The starting design is a nanobody that sits against an ABM domain-containing protein, covering a patch made of helices, a loop and a strand. All structures and binding effects described here are predicted by computation, and none has been measured.

Target sequence: MSNTRVRVVARVVALPDQVEEVKTILLGLIEPTRQEDGCIVYELLQNQKDPSDFTFVEEWESQELLNTHLATPHLTKAASQLQGLITAEPDIRVYQLLR

Starting nanobody: EVQLVESGGGLVQPGGSLRLSCAASGRTFSTNTMAWYRQAPGKGRELVAGITSRGSTNYADSVKGRFTISRDNAKNTLYLQMNSLRPEDTAVYYCAAANFFHIRDLFDDESEYAYWGQGTLVTVSS

Modelled complex:
Amino acid sequence: MSNTRVRVVARVVALPDQVEEVKTILLGLIEPTRQEDGCIVYELLQNQKDPSDFTFVEEWESQELLNTHLATPHLTKAASQLQGLITAEPDIRVYQLLR
Amino acid sequence: EVQLVESGGGLVQPGGSLRLSCAASGRTFSTNTMAWYRQAPGKGRELVAGITSRGSTNYADSVKGRFTISRDNAKNTLYLQMNSLRPEDTAVYYCAAANFFHIRDLFDDESEYAYWGQGTLVTVSS
């Protein structure tokens, strides 16, 4: 069966006084994630008008490989580190590319 | 150690009301999506209601307008207010908390929930 590529947009909003700590934690995910099987794109963006507002833009070879990513040790560690530093759970949305 | 413990189940007449509580111990879930599921005798487990940390809610069609999910993050507690109860609401009700990194709006996907309580029985009968 062919695997369908998936696009992901994941938003993480830091508490106002935790922006630099959250930024550091999220940047720490970049290298380990880019080395995972199936990671095609993994980019972290910071909103120019709201420094607390971070967004990952991602592309994965399949849903299955994305699911594996979400269970990795570096993601599990980041989840622990982010407790109490962000306004709400990460808003992770999975998309099919239309064109 | 993390535990979710439901309470408030019992026997109630049709048309009655019941309020379920789910207390979390061992860690807070203030930034986790939480849900109530139920399992009637001889049936699979189904979503009843979910609530994100942002306060967005989702309800099964069968309970819309009758049930209200809410959370009190200061008490680390999830609630389900059940009004206008019907015999078909008879089930074991489970509290669940999602993985921190979960895909949004998949409230009815059991695989998104890492933590589950033991359940509390609700019986709606004359």

Residues are numbered sequentially along each chain, without an antibody numbering scheme. In the binder's CDR3, Phe100, Phe101 and Ile103 cover a hydrophobic surface that includes the target's Leu75, Ala79, Leu82, Pro90, Ile92 and Val94. Binder Arg104 pairs backbone to backbone with target Ile92 and forms a salt bridge with Asp91, while lying near the like-charged Arg93. From CDR1 and CDR2, Thr31, Thr33, Ser53 and Arg54 gather around the target's loop residues Ala88 and Glu89. This design is the current lead, and each new design is built on, and compared with, the lead at that point.

What does T31R do in CDR1?

Result: Predicted affinity is lower. Binder Thr31 rests against target Ala88 and shares a backbone hydrogen bond with Glu89. The arginine design cannot be placed reliably on the target, so its contacts offer no explanation.

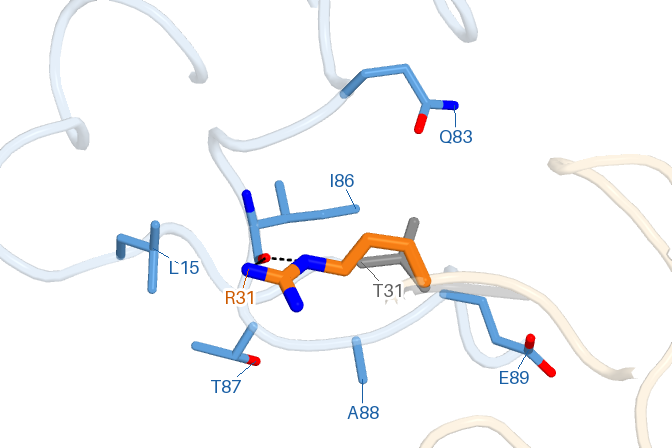
T31R is shown with the old side chain in gray, the new one in orange and target residues, including Gln83, Ala88 and Glu89, in blue. The close-ups each come from a single predicted structure, whose polar contacts are dashed; the discussion ignores those that don't recur across predictions.

How does N32E+R104F compare with the current lead?

Result: The pair lowers predicted affinity. In the lead, binder Asn32 only grazes target Gln83 and Glu89, while binder Arg104 makes a salt bridge to Asp91 that phenylalanine cannot form. The new binding position is uncertain, and neither mutation can be singled out.

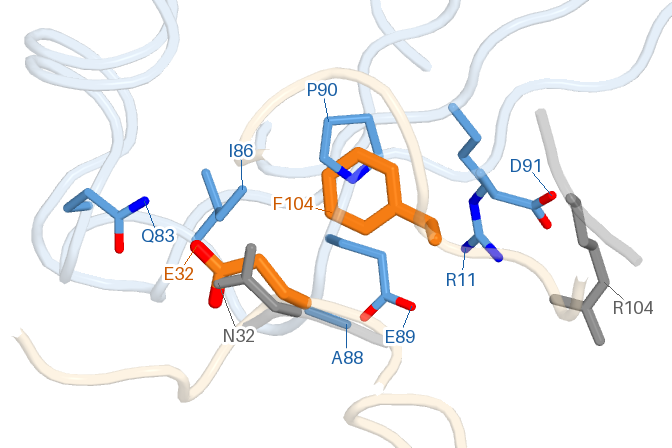
N32E+R104F is overlaid on the earlier design's pose, near target Gln83, Glu89 and Asp91.

What follows from R54Q in CDR2?

Result: Predicted affinity is about the same, and the lead stays. Binder Gln54 still lies against target Ala88 but lacks arginine's hydrogen bond to the Glu89 backbone. Binder Thr33 gains a hydrogen bond to Glu89 as Thr31 loses one, suggesting that this network tolerates some rearrangement.

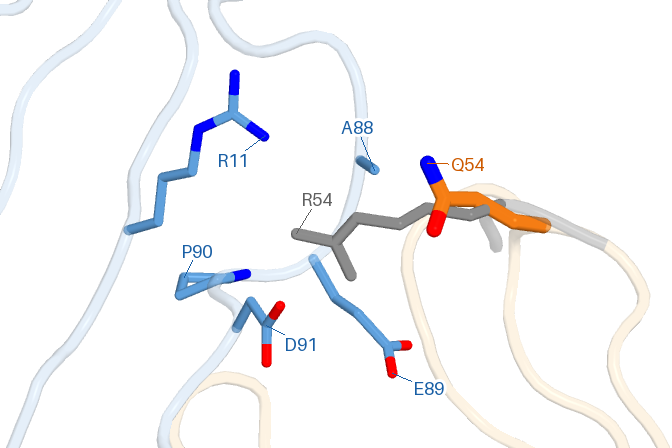
R54Q appears beside target Ala88, Glu89 and Asp91.

What happens with F101W in CDR3?

Result: Predicted affinity is higher, and this design becomes the current lead. Binder Phe101 contacts target Leu75, Ala78, Ala79, Pro90 and Ile92. Tryptophan gives up Ala78, reaches Leu70 and Leu82, and hydrogen-bonds to the Leu75 backbone. Its larger ring probably fills the hydrophobic space between helix and strand more fully, and its NH supplies a donor that phenylalanine lacks. The gain comes even though binder Thr31 and Ser53 lose some contacts with the target loop.

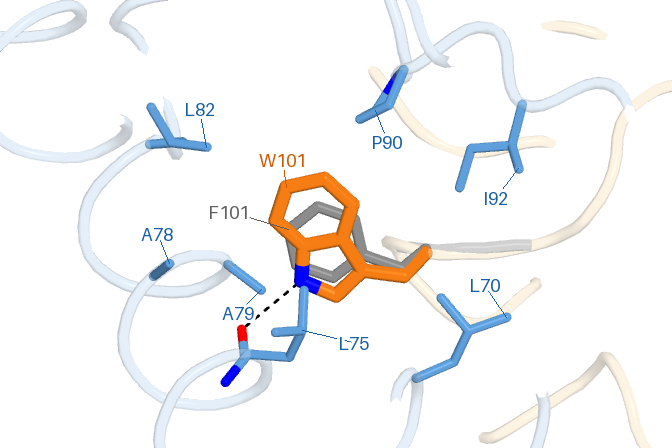
F101W is shown among target Leu70, Leu75, Ala79, Leu82 and Ile92.

How does T31I+R104P+L106A fare?

Result: This design has lower predicted affinity. Binder Ile31 adds contact with target Gln83 and Ile86, and position 106 has no lasting contact in either form. Binder Pro104 touches target Ile92 but loses both the backbone hydrogen bond to it and the Asp91 salt bridge. Proline has no backbone NH, so disrupted strand pairing is a plausible cause, though it is not isolated here.

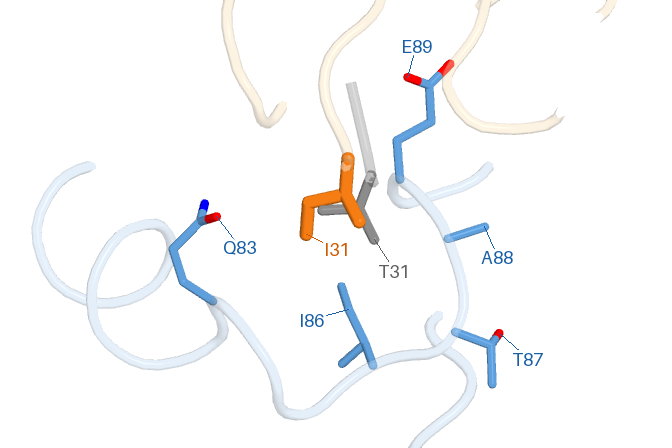
T31I is drawn with target Gln83, Ile86 and Ala88.

What is the effect of S53H+F100L?

Result: Predicted affinity is far lower. In the lead, binder Ser53 hydrogen-bonds with target Glu89, and binder Phe100 lies across Ala79, Leu82, Ile86 and Pro90. Histidine may crowd the loop and leucine may cover less of the hydrophobic surface, but no dependable model of the complex emerges to check either idea.

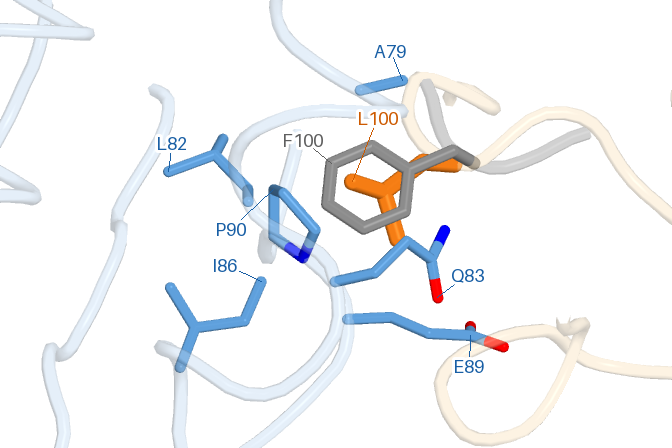
F100L is shown against target Ala79, Leu82, Ile86 and Pro90.

Where does N32M+T33N+I103V leave the design?

Result: It ends up far lower in predicted affinity. Binder Met32 finds no stable partner, Asn33 loses threonine's hydrogen bonds to target Glu89, and the shorter Val103 keeps target Val94 but no longer reaches Leu70. Binder Ser53 and Arg54 also lose their bonds to the Glu89 backbone. A loosened hold on the loop may outweigh the new packing by binder Thr28 and Trp101.

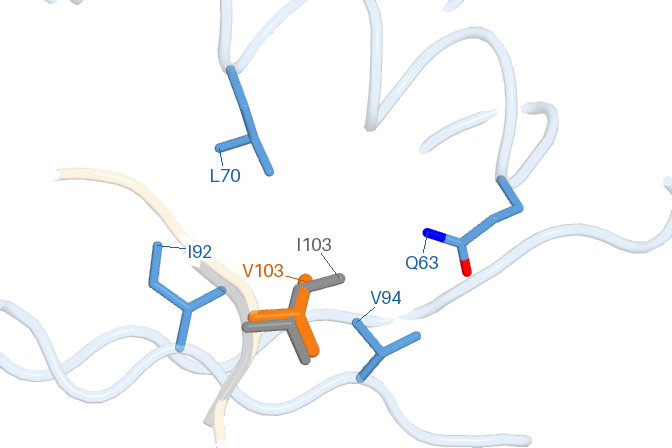
I103V appears with target Leu70, Ile92 and Val94.

What does T31I+R104P do, with binder Leu106 left in place?

Result: Predicted affinity is lower than the lead's. Binder Ile31 contacts target Ile86 and Ala88 and makes a backbone hydrogen bond with Glu89, but binder Pro104 again forfeits the Ile92 hydrogen bond and the Asp91 salt bridge. The drop therefore does not require L106A. Proline is the likelier cause, although its effect cannot be separated from that of T31I.

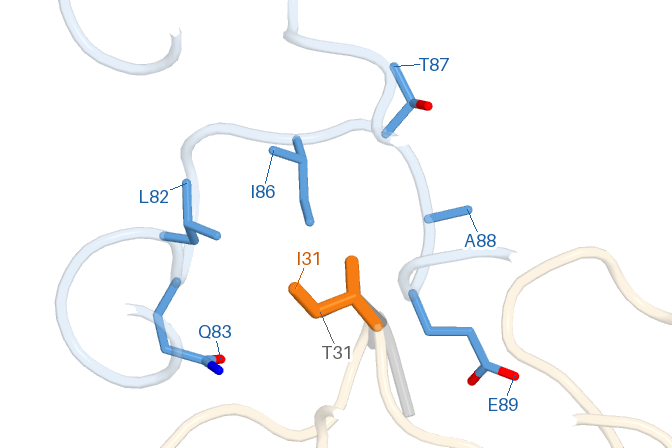
T31I is shown near target Ile86, Ala88 and Glu89.

What comes of I103W?

Result: This single mutation leaves predicted affinity far lower. Binder Ile103 fits against target Leu70 and Val94. Tryptophan may be too bulky for that space, but the design has no trustworthy binding position from which to judge.

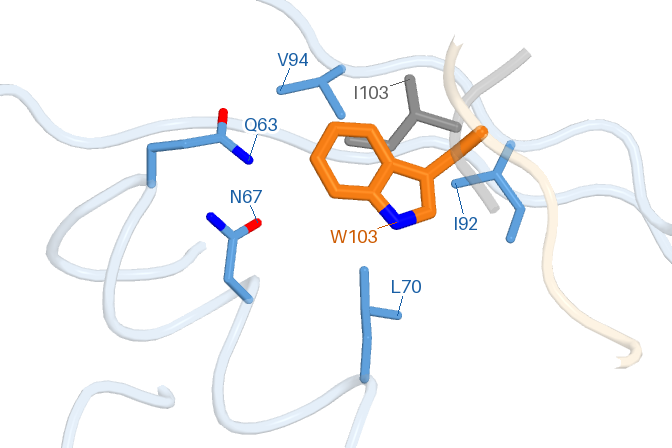
I103W is drawn among target Gln63, Asn67, Leu70 and Val94.

How does CDR3 respond to H102R+R104H+F107W?

Result: Predicted affinity is higher, and all three mutations pass into the current lead. Binder Arg102 forms a salt bridge with target Glu89 where histidine made a hydrogen bond. Binder His104 keeps the backbone pairing with target Ile92 and loses the Asp91 salt bridge, but it hydrogen-bonds to Arg93 and removes the like-charge encounter there. Position 107 makes no lasting contact before or after. Elsewhere, binder Ser53 regains a bond to Glu89 and Trp101 picks up Ala78. Positive charge seems better placed near Glu89 than near Arg93, though no one mutation can take the credit.

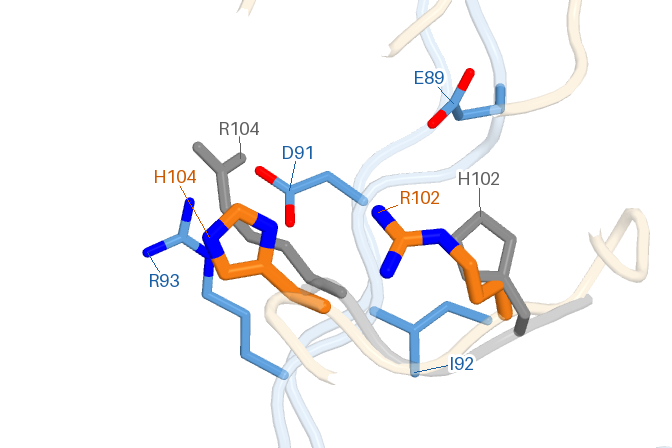
H102R+R104H is shown with target Glu89, Asp91, Ile92 and Arg93.

What happens with F100Y+I103F?

Result: Predicted affinity is far lower. Binder Tyr100 keeps phenylalanine's partners and adds target Gln83, while binder Phe103 adds target Leu66 and Ile92. Binder Thr31 gains a hydrogen bond to Glu89 and Thr33 loses one. These contacts do not explain the drop, and they show that touching more residues need not mean a better fit.

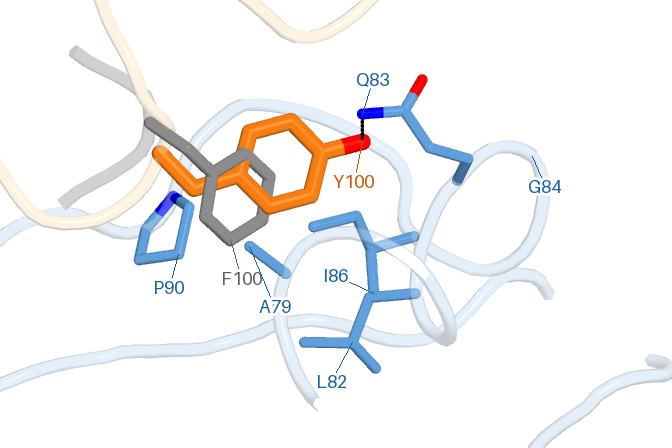
F100Y appears beside target Ala79, Leu82, Gln83 and Ile86.

How does T33M+S53Y+R54K compare?

Result: The combination gives lower predicted affinity. Binder Met33 loses threonine's hydrogen bonds to target Glu89, and Tyr53 keeps only the one made by its own backbone. Binder Lys54 also lacks arginine's bond to Glu89. Tyr53 and Lys54 lean on target Thr87 and Ala88, and binder Thr31 gains a bond to Gln83, but this apparently does not replace the lost polar contacts.

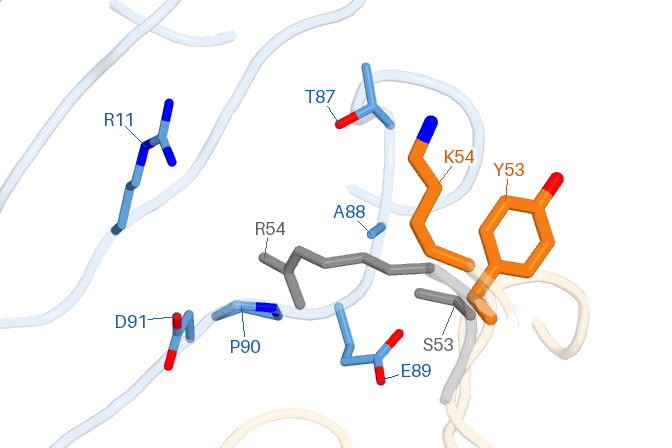
S53Y+R54K is drawn near target Thr87, Ala88 and Glu89.

What does R54G+H104Y do?

Result: Predicted affinity comes out lower. With no side chain, binder Gly54 loses the packing on target Ala88 and the bond to Glu89. Binder Tyr104 keeps the Ile92 backbone pairing and rests on Arg93, without histidine's hydrogen bond. Glu89 also loses its salt bridge to binder Arg102 and a bond to Thr33, so weaker contact with the loop may be responsible.

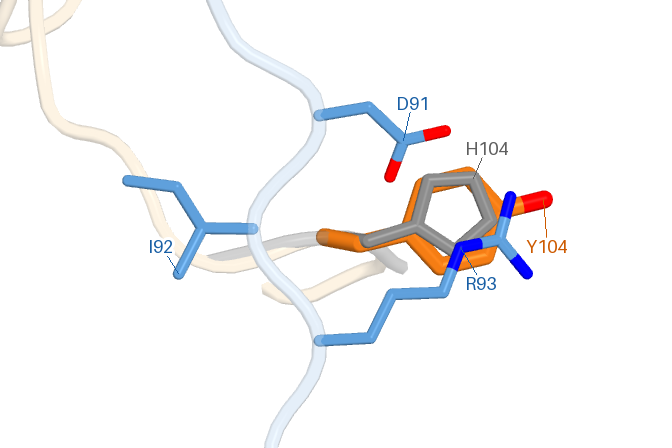
H104Y is shown alongside target Asp91, Ile92 and Arg93.

What follows from N32D+S53T+R54S?

Result: The design falls far below the lead in predicted affinity. Binder Asp32, like asparagine, only skims target Glu89, but it brings a negative charge near that acid. Binder Thr53 loses all of serine's hydrogen bonds to Glu89, and Ser54 has no persistent contact. CDR2 has largely let go of the target, which probably accounts for much of the loss.

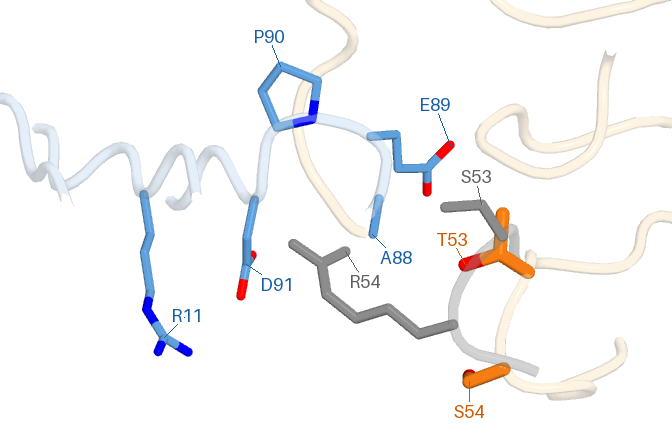
S53T+R54S appears with target Ala88, Glu89 and Pro90.

How does A98G+H104Q fare?

Result: Higher predicted affinity makes this the current lead. Binder position 98 has no stable target contact as either alanine or glycine. Binder Gln104 keeps the backbone bond with target Ile92 and the packing on Arg93, but drops the hydrogen bond to Arg93. The contacts do not account for the gain. Glycine might change how CDR3 settles, but it is not tested alone.

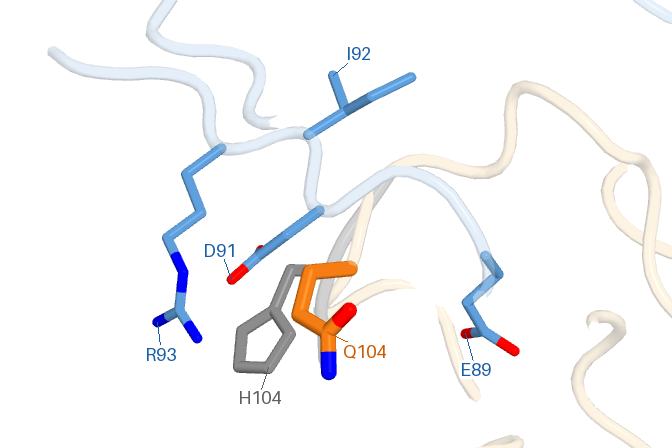
H104Q is drawn beside target Asp91, Ile92 and Arg93.

What is the effect of S53Y on its own?

Result: Predicted affinity is far lower. Binder Tyr53 lies against target Thr87 and Ala88 but loses serine's hydrogen bonds with Glu89, and binder Arg27 loses a bond to target Gln83. The small serine probably lets CDR2 come close enough to bond with the loop, and ring packing seems a poor substitute.

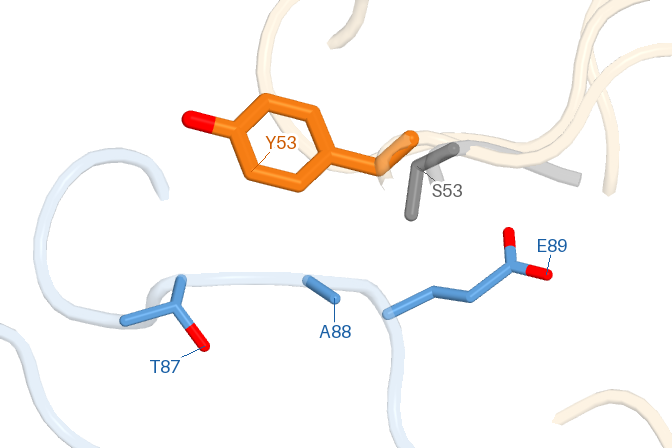
S53Y is shown against target Thr87, Ala88 and Glu89.

What comes of T33S+Q104Y?

Result: Predicted affinity is higher, and both mutations join the current lead. Binder Ser33 keeps a side-chain hydrogen bond to target Glu89, though the one from its backbone is lost. Binder Tyr104, like glutamine, pairs with the Ile92 backbone and rests on Arg93. An aromatic ring can interact favorably with arginine, but the contacts show no clear cause for the gain. Tyr104 also appears in the lower-ranked R54G+H104Y design, so the accompanying mutations seem to matter.

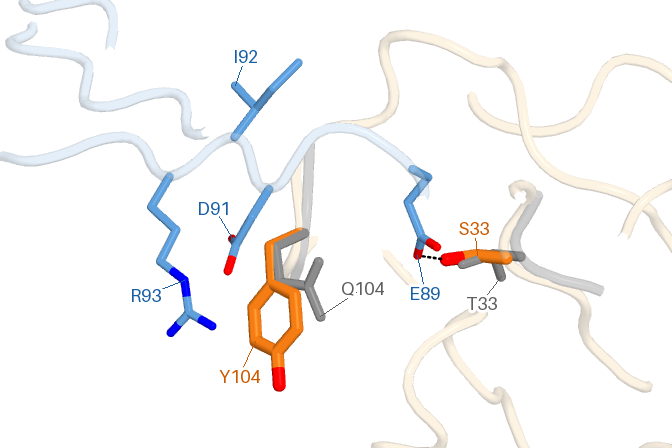
T33S+Q104Y appears with target Glu89, Ile92 and Arg93.

This last design is the best overall, with far higher predicted affinity than the start and a confidently modelled interface. It carries T33S+A98G+F101W+H102R+R104Y+F107W.

Final nanobody: EVQLVESGGGLVQPGGSLRLSCAASGRTFSTNSMAWYRQAPGKGRELVAGITSRGSTNYADSVKGRFTISRDNAKNTLYLQMNSLRPEDTAVYYCAAGNFWRIYDLWDDESEYAYWGQGTLVTVSS

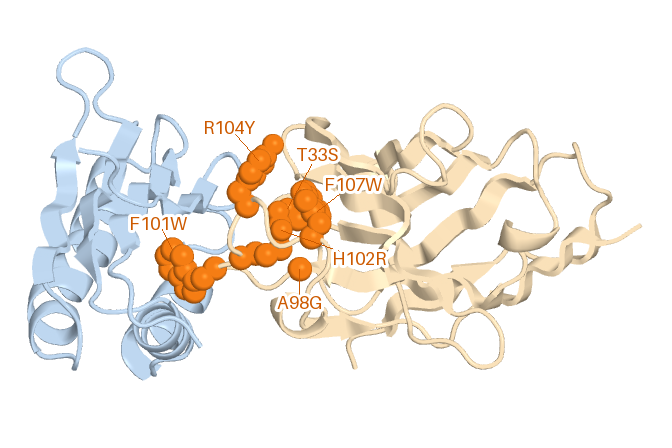
The whole final complex is shown with the target in pale blue, the binder in pale orange and the side chains that differ from the start as orange spheres.

Against this target, the predictions favor a closely fitted hydrophobic CDR3. Binder Phe100 covers target Ala79, Leu82, Ile86 and Pro90, and a medium, branched Ile103 meets Leu70 and Val94. Position 101 favors tryptophan, which reaches across the hydrophobic patch and bonds to the target's Leu75 backbone. F101W is the only mutation shown to raise predicted affinity by itself.

Around that core, the predictions favor preserving hydrogen bonds. Target Glu89 is best served by small hydroxyl side chains on the binder, serine at 53 and serine or threonine at 33, with arginine or glutamine at 54 to reach Ala88. Binder position 104 should keep its backbone pairing with target Ile92. Histidine, glutamine and tyrosine all do so in improved designs, without setting an arginine beside Arg93.

The clearest things to avoid, each predicted from a single mutation, are arginine at binder position 31, tyrosine at 53 and tryptophan at 103. The combined mutations also argue, less directly, against proline at 104, replacing Phe100 or Ile103, and trading the hydrogen bonds around Glu89 for extra packing.